The target is the C-type lysozyme inhibitor domain-containing protein of Bacteriovorax stolpii.

Target sequence, whose residues carry no prefix: MLYMKTLMIIALFSFSLNAYSLEKYVCTTGNLKLEITVTEEPEGKFVHWILGLIKDESASLDGRGRWQKEVESDDAFSAYNEETAIAYKNKRAVFVNGTNLGDAILFPVCVAL

Starting antibody Fv, with heavy (H:) and light (L:) chains each numbered sequentially: VH: EVQLQQSGAELVRPGALVKLSCKASGFTFENHLIHWVKQRPEQGLELIGWILPGFIFKIYDPKFQDKASITADTSSNTAYLQLSSLTSEDTAVYYCARLTKGPMSYWGQGTTLTVSS VL: DIKMTQSPSSMSASLGESVTITCKASRDIKGSVSWYQQKPWKSPKTLIYYMSKLADGVPSRFSGSGSGQDYSLTISSLESDDTATYYCLQGKWLFVTFGSGTKLELK

The two are predicted to dock like this:
């Protein structure tokens, strides 16, 4: 509880001060779109994600978490917060939401921007 | 039919390391979260963590980050739970499970681990 | 970390009675609650998902309700087969949390 509040406050201030984009990806499956942005911020490397509908951009779910390198691939990383997580590997991605317990949303196609 | 078949009971000494297994069938193993759950009589059910085998993507409950290591082998459809530096507090039944928000969650039969000197 | 405070820890009841088991979450979990039944020497089995929906094959004498932080499982017309331990589970957050369990025995 306290950790999440502290993390969110730090993240908001860090993002607003000195952040810039390193990598951007757009991933799709069916009518869903997952946008992934890797940023360099004062506290280190972070990942921002936006899950939305391709045809209705007003409906979205977004998140932010610390960038984590996945040890078994050069192009793999993950990030999570309390609610959601993402992983990216070899032009594919996955989105995990606590409310979708046990089932991940797989994105078989990602394109770098 | 979805099945999770766990390895047999273990009797081990304190300080040892043990690796428990969970073989999956009846679903696409690499595409689903596999959860590990600890059960002790007085403490009930506790999540250890989960893995998404297709990405080798795993998350641990903070209480278990220094105790547990979760891995998976997609060629054998098997998830693993490794427990290190065993103590009497690790004596428990350990379940693997595919927990869902839907009408069915799938549980292995459990593996009893006894840590005894 | 979300705590699920389950009560009572144990209870005895007679055949045909109605009982209610409660779980209180430390934060709003927006109905993301499942209820599990575990019989001795067996793994847990889903009874209720998404707060109030019955799992396949579960009799309608089991019902779930609640909102926000407060949730309950009601078992009406108790049968001897209902002797078990019952657990709630929150699934709102990545780290799912179980309640401590309620052991139900029939007199």
């Amino acid at each position: 509880m306290l950790y999440m509040k502290t993390l969110m406050i730090i993240a908001l201030f860090s993002f607003s001060l000195n952040a810039y984009s390193l990598e951007k990806y757009v991933c799709t499956t069916g009518n869903l779109k997952l946008e992934i942005t890797v940023t360099e911020e004062p506290e280190g490397k972070f990942v921002h994600w936006i899950l939305g509908l391709i045809k209705d951009e007003s409906a979205s779910l977004d998140g932010r978490g610390r960038w984590q390198k996945e040890v078994e691939s050069d192009d793999a990383f993950s990030a999570y917060n309390e609610e959601t997580a993402i992983a990216y590997k070899n032009k594919r991605a996955v989105f995990v939401n606590g409310t979708n317990l046990g089932d991940a949303i797989l994105f078989p196609v990602c394109v770098a921007l | 039919e979805v099945q999770l078949q766990q390895s047999g009971a273990e009797l081990v000494r304190p300080g040892a390391l043990v690796k428990l297994s969970c073989k999956a069938s009846g679903f696409t193993f690499e595409n689903h979260l596999i959860h590990w759950v600890k059960q002790r009589p007085e403490q009930g059910l506790e999540l250890i963590g989960w893995i998404l085998p297709g990405f080798i993507f795993k998350i641990y409950d903070p209480k278990f980050q220094d105790k547990a290591s979760i891995t998976a082998d997609t060629s054998s459809n098997t998830a693993y739970l490794q427990l290190s530096s065993l103590t009497s507090e690790d004596t428990a039944v350990y379940y693997c499970a595919r927990l869902t928000k839907g009408p069915m969650s799938y549980w292995g039969q459990g593996t009893t681990l006894t840590v005894s000197s | 970390d979300i705590k699920m405070t389950q009560s009572p820890s144990s209870m005895s009841a007679s055949l045909g009675e109605s009982v209610t088991i409660t779980c209180k979450a430390s934060r709003d979990i927006k109905g993301s609650v499942s209820w599990y039944q575990q019989k001795p020497w067996k793994s847990p089995k889903t009874l209720i998902y998404y707060m109030s929906k019955l799992a396949d094959g579960v009799p309608s004498r089991f019902s779930g309700s609640g909102s926000g932080q407060d949730y309950s499982l009601t078992i009406s017309s108790l049968e001897s087969d209902d002797t078990a331990t019952y657990y709630c589970l929150q699934g709102k957050w990545l780290f799912v949390t179980f309640g401590s369990g309620t052991k139900l025995e029939l007199k």

All structures and changes in binding here are computational predictions, and none is confirmed by measurement.

## Variant 1

With the starting design as the reference, what happens if we combine H:F55S and L:V96W? The variant ranks far lower. In the reference, the H:F55 ring in CDR-H2 lies against A87, K89, R92, A93 and V94 on the target's strands, while L:V96 in CDR-L3 touches L101. Serine would strip away a broad nonpolar contact, and tryptophan may crowd its site. The new complex cannot be placed reliably, so both explanations are conjecture.

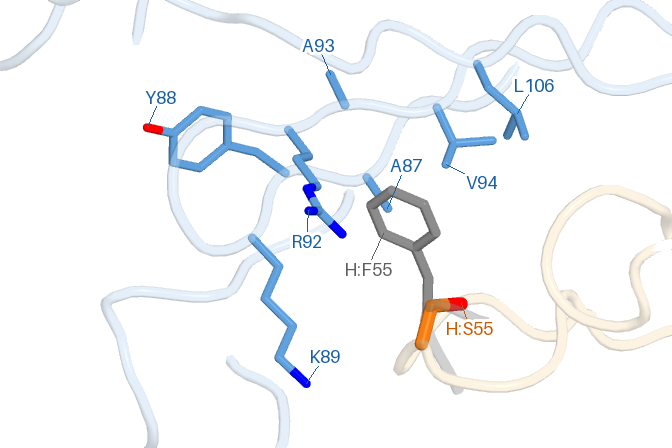
H:F55S near A87, K89, R92 and V94, with the old side chain gray, the new one orange and target residues blue. In every panel, a dashed line is a polar contact in that particular model; the text goes by what most predictions agree on, which may be fewer bonds.

## Variant 2

How does the starting design take L:R27S with L:L94Y? It becomes markedly inferior by the score. L:R27 in CDR-L1 normally forms a salt bridge with E82. L:L94 in CDR-L3 nestles among Y80, E82 through A85, and V96, and shares a backbone hydrogen bond with E82. Serine removes the charge, and tyrosine may be too large for the leucine's niche, but no dependable structure emerges to tell us which matters.

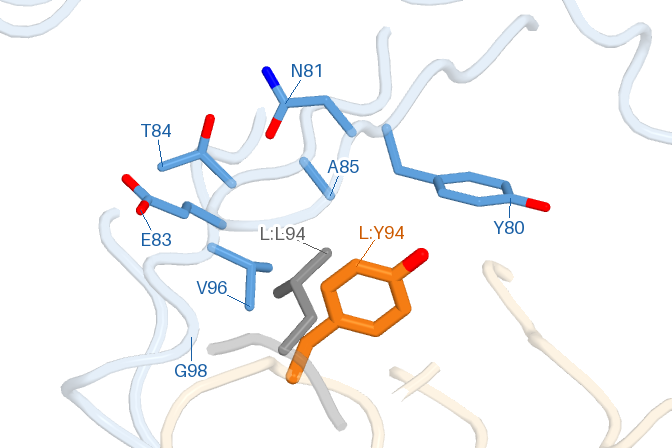
L:L94Y beside Y80, E83, T84, A85 and V96.

## Variant 3

Suppose we replace two aromatics with smaller residues, through H:F57L and L:W93T? The pair is computed to be favorable and becomes the reference. H:F57 in CDR-H2 spans S78, A85, I86 and A87, whereas leucine keeps only the two alanines. In CDR-L3, threonine retains the tryptophan's contact with E82 but gives up E83. H:I56 also leaves E72.

These losses do not explain the gain. Perhaps smaller side chains seat more easily, but a larger footprint is evidently no guarantee of a better prediction.

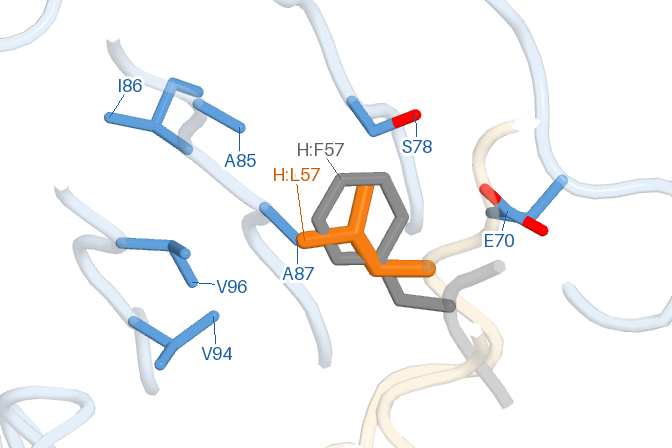
H:F57L facing S78, A85, I86 and A87.

## Variant 4

What do H:G54Y, H:L57M and H:T100H do to this reference? Its rank is essentially unchanged, so the reference stays. Where H:G54 in CDR-H2 only grazes K89, tyrosine rests against it and adds a hydrogen bond involving the backbone. Methionine keeps A85 and A87 and extends to S78. In CDR-H3, histidine reaches G102 where threonine has no lasting partner, and H:K101 trades N100 for G98. The added bulk seems to fit, with no net predicted benefit.

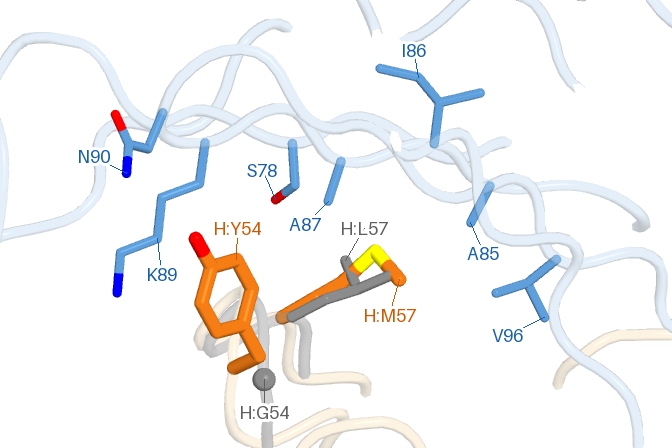
H:L57M and H:G54Y near S78, A85, A87 and K89.

## Variant 5

What if H:L57F restores the ring, alongside L:G91P and L:L94F? The combination is predicted to destabilize the complex. H:F57 regains S78 and I86 and adds V96, while H:F55 picks up a hydrogen bond to K89. L:F94 keeps the backbone bond to E82, though its side-chain contacts shift from E82 toward V96.

In CDR-L3, L:G91 has a backbone hydrogen bond with T99, whereas proline merely brushes G98. Proline lacks an amide hydrogen and restricts the backbone, which could explain that loss, though either new ring may share the blame.

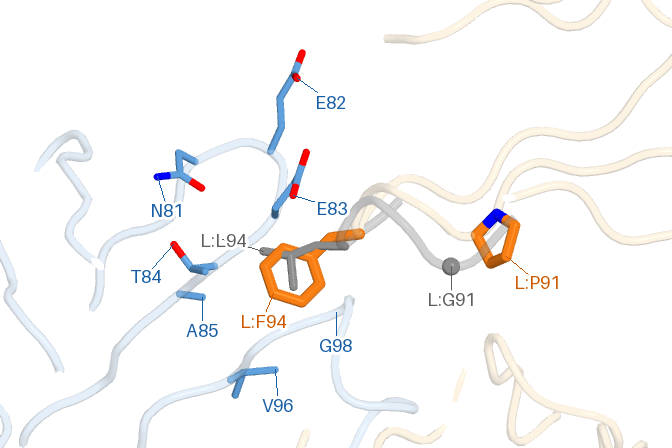
L:L94F and L:G91P near E82, E83, A85, V96 and G98.

## Variant 6

Where do H:L33F, H:I59S and L:L94W take us? The result is computed to be strongly unfavorable. In the reference, H:L33 in CDR-H1 meets V96, H:I59 in CDR-H2 leans on Y80, and L:L94 lies along E82 through A85. The variant's binding mode is too uncertain to read. Serine probably forfeits the nonpolar contact with Y80, and the larger rings may not fit. Tyrosine, phenylalanine and tryptophan at L:94 have each now appeared in a losing variant, though never alone.

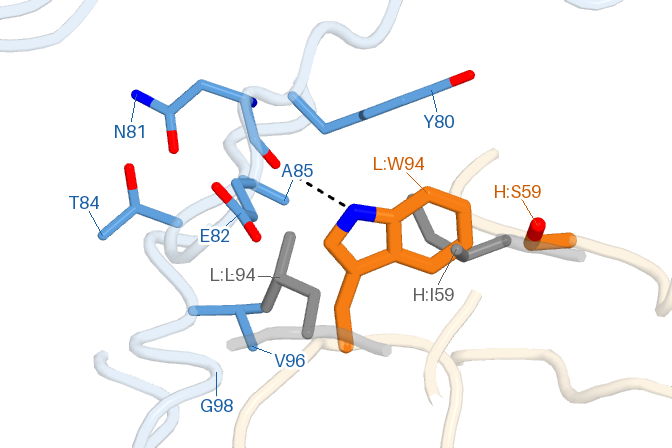
L:L94W and H:I59S near Y80, E82, T84 and A85.

## Variant 7

How about H:F55L together with L:G91T? This variant ranks lower. Leucine holds K89, A93 and V94 but loses the ring's contacts with A87, Y88 and R92. L:T91 gives up glycine's backbone bond to T99 and only skims G98. Elsewhere, H:H32 gains a hydrogen bond to D103 and H:L52 reaches A104, apparently without making up the difference. Either change could be responsible.

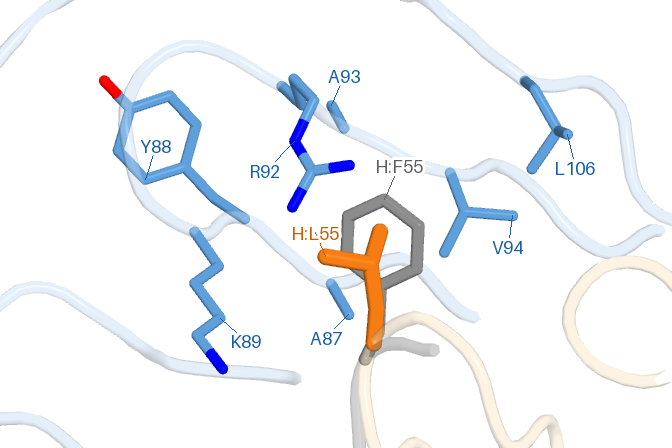
H:F55L against A87, K89, R92, A93 and V94.

## Variant 8

And if H:F55L comes with H:L52V and L:T93S instead? The variant is level with the reference by the score and is not kept. Here H:L55 preserves all the ring's partners except Y88. H:V52 in CDR-H2 moves from V94 to A104, while L:S93 loosens the contact with E82. H:L57 gains I86 and V94, and H:K101 gains L101.

Leucine can therefore serve at H:55 in some settings, perhaps when its neighbors readjust. That casts some suspicion on L:G91T in the previous variant.

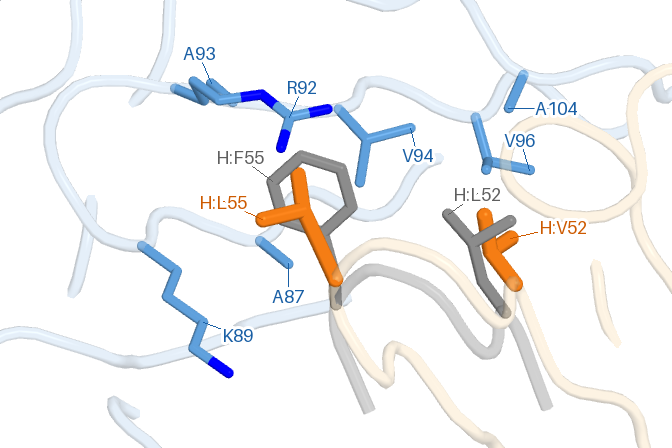
H:F55L and H:L52V near A87, R92, V94 and A104.

## Variant 9

What follows from H:L33Y, H:L57P and H:T100N? The variant is far inferior by the score. H:Y33 keeps V96 and adds G102, H:N100 makes only a glancing contact with L101, and H:K101 loses the target's N100. H:P57 retains A87 but no longer reaches A85. These modest differences hardly account for so large a drop. Proline may distort CDR-H2, or tyrosine may fit poorly despite its extra contact.

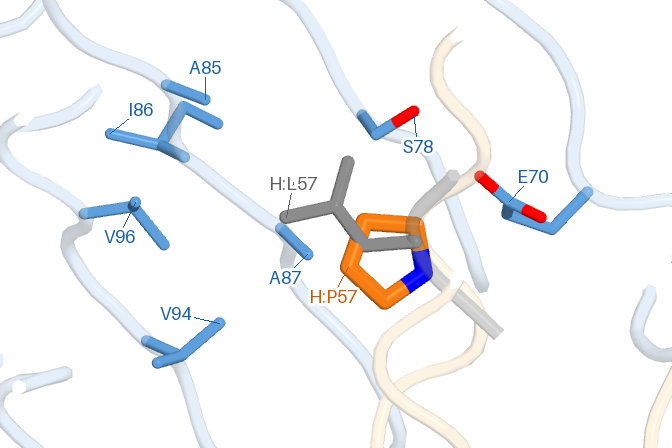
H:L57P opposite A85, I86 and A87.

## Variant 10

How do H:L57V and L:Q90T compare with the reference? They are computed to be unfavorable. Valine, like proline, touches A87 and loses A85. Position L:90 in CDR-L3 has no persistent target contact with either side chain, although the framework residue L:D1 gains a hydrogen bond to E82. A plausible reading is that H:57 needs enough length to cover both alanines, but an indirect effect of L:Q90T on its loop remains possible.

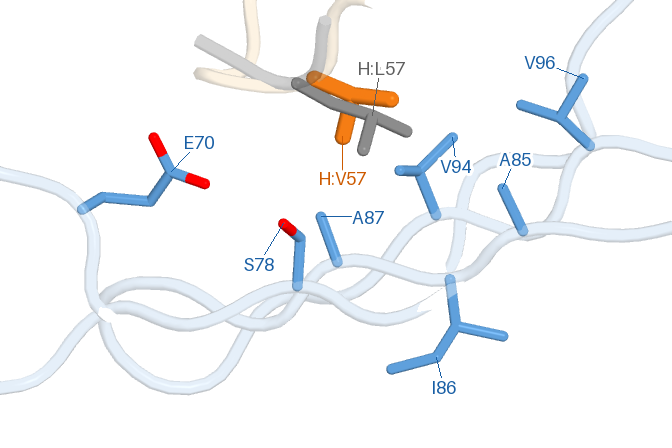
H:L57V near A85, I86 and A87.

## Variant 11

What about pairing H:N31I with H:L52V? The pair is predicted to stabilize the complex, and it becomes the new reference. Position H:31 in CDR-H1 touches L106 before and after, but isoleucine offers that leucine a nonpolar surface in place of a polar amide. H:V52 withdraws from close contact with V94 and only lightly meets V94 and V96. Better chemical matching at L106 is an appealing explanation, although the two changes are not separated here.

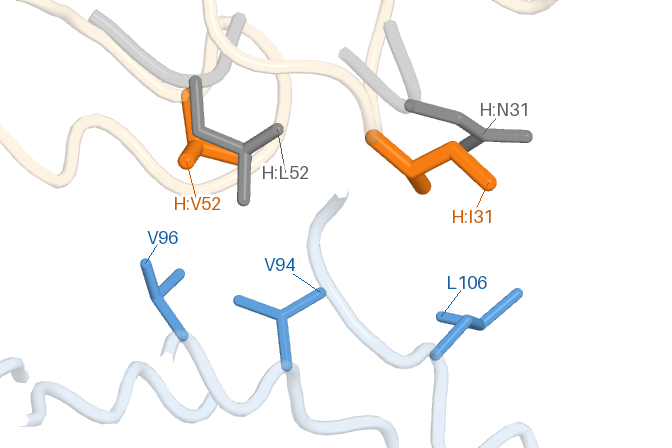
H:N31I and H:L52V with V94, V96 and L106.

## Variant 12

What happens when we alter the charged residues with L:R27E and L:K92R? The effect is computed to be about neutral, and neither change is kept. Glutamate loses the L:R27 salt bridge to E82, while arginine in CDR-L3 preserves the one L:K92 makes with E83. L:T93 also lets go of E82, and L:L94 gains V96. The L:R27 bridge thus looks dispensable in this setting, which points, without proof, to L:L94Y as the larger problem in variant 2.

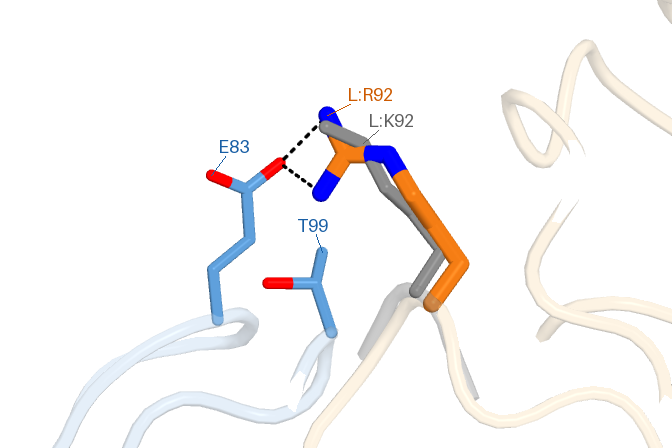
L:K92R near E83 and T99.

## Variant 13

How do H:T100H and L:G91M fare together? They rank about the same as the reference, which stands. Threonine only skirts N100, L101 and D103, whereas histidine presses against G102 and D103 and hydrogen-bonds to the latter. Methionine turns glycine's faint contact with L101 into a close one, and H:K101 gains T99.

So L:91 can accept a side chain. Flexible methionine may be easier to accommodate than proline or threonine, and in this reference the glycine has no steady T99 bond to lose.

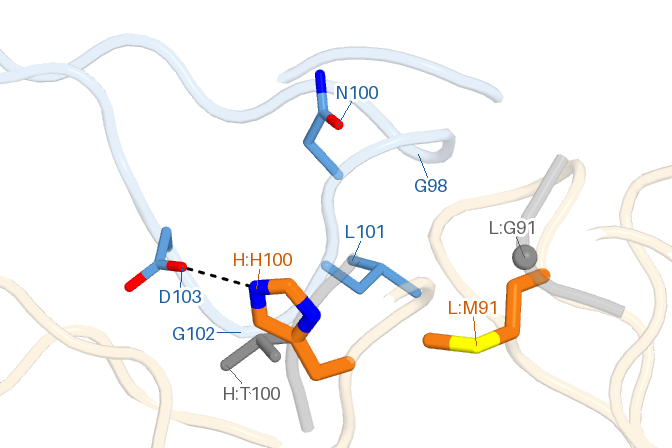
H:T100H and L:G91M beside L101, G102 and D103.

## Variant 14

What do you expect from H:H32A, L:F95R and L:V96L? This variant is superior by the score, and we adopt it as the reference. Alanine in CDR-H1 nearly abandons histidine's contact with D103. L:F95 grazes Y80, N81 and E82, and arginine grazes only Y80. L:L96 loses valine's contact with T99, and H:K101 loses its backbone bond to L101.

The gains appear at unchanged residues. H:I31 now touches D103 and forms a backbone hydrogen bond with A104, which H:V52 also reaches. Removing the histidine may let CDR-H1 settle closer, though the light-chain changes could contribute too.

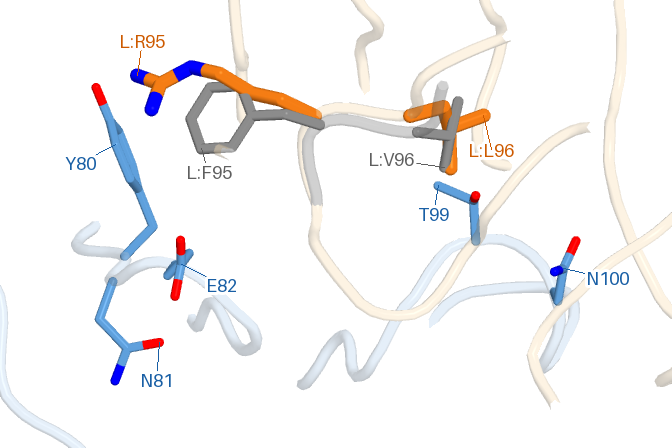
L:F95R and L:V96L near Y80, E82 and T99.

## Variant 15

What comes of H:A32G, H:L33I and H:L99A? They are predicted to leave the complex about as stable, so the reference is retained. Glycine, like alanine, scarcely meets D103. H:I33 keeps V96 but exchanges D103 and A104 for T99. In CDR-H3, H:A99 reaches G102 where leucine has no regular partner, and H:T100 swaps its close contact with G102 for a backbone hydrogen bond. The contacts seem to be redistributed with little net effect.

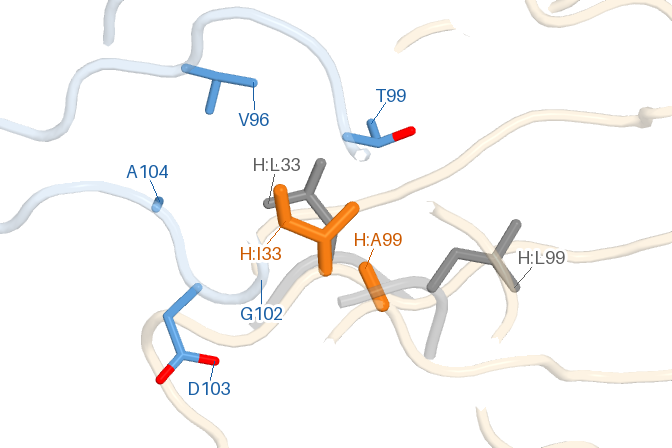
H:L33I and H:L99A near V96, T99, G102 and D103.

## The resulting design

The best design is variant 14, which ranks far higher than the start and has a confidently modelled interface. It carries H:N31I, H:H32A, H:L52V, H:F57L, L:W93T, L:F95R and L:V96L.

Its sequence: VH: EVQLQQSGAELVRPGALVKLSCKASGFTFEIALIHWVKQRPEQGLELIGWIVPGFILKIYDPKFQDKASITADTSSNTAYLQLSSLTSEDTAVYYCARLTKGPMSYWGQGTTLTVSS VL: DIKMTQSPSSMSASLGESVTITCKASRDIKGSVSWYQQKPWKSPKTLIYYMSKLADGVPSRFSGSGSGQDYSLTISSLESDDTATYYCLQGKTLRLTFGSGTKLELK

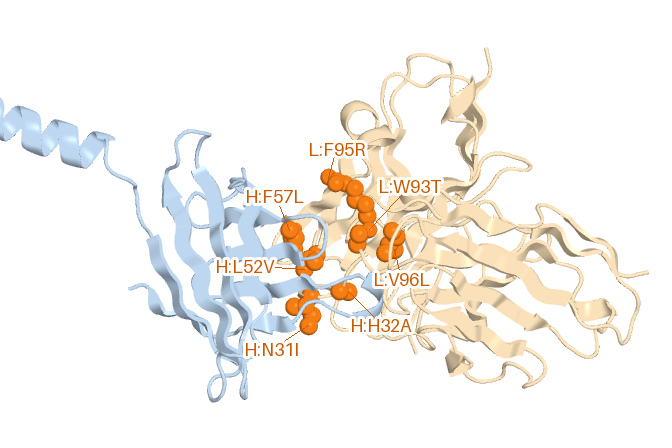
The whole final complex, with the target pale blue, the binder pale orange and side chains that differ from the start as orange spheres.

What, then, does this target want? The predictions favor nonpolar side chains across its strands. H:F55 covers the patch from A87 to V94 and reaches L106, with leucine a substitute only in some settings. H:L57 spans A85 and A87, where methionine also seems tolerated. H:I59 meets Y80, and H:L33 and H:W50 meet V96.

Near D103, A104 and L106, the predictions favor nonpolar H:I31, a small residue at H:32 and compact H:V52, with a backbone bond from H:I31 to A104. Along E82 through A85, they favor leucine at L:94, bonded to the E82 backbone, beside a small L:T93. Salt bridges join H:E30 to R92, H:R98 to D103, L:K92 to E83 and L:R27 to E82, though the last appears optional.

Because the changes come in groups, the cautions are provisional. The predictions argue against aromatics at L:94 and H:33, serine at H:55 or H:59, proline or valine at H:57, proline or threonine at L:91, and tryptophan at L:96. Overall they favor well-fitting, moderately sized side chains over bulk added for extra contact.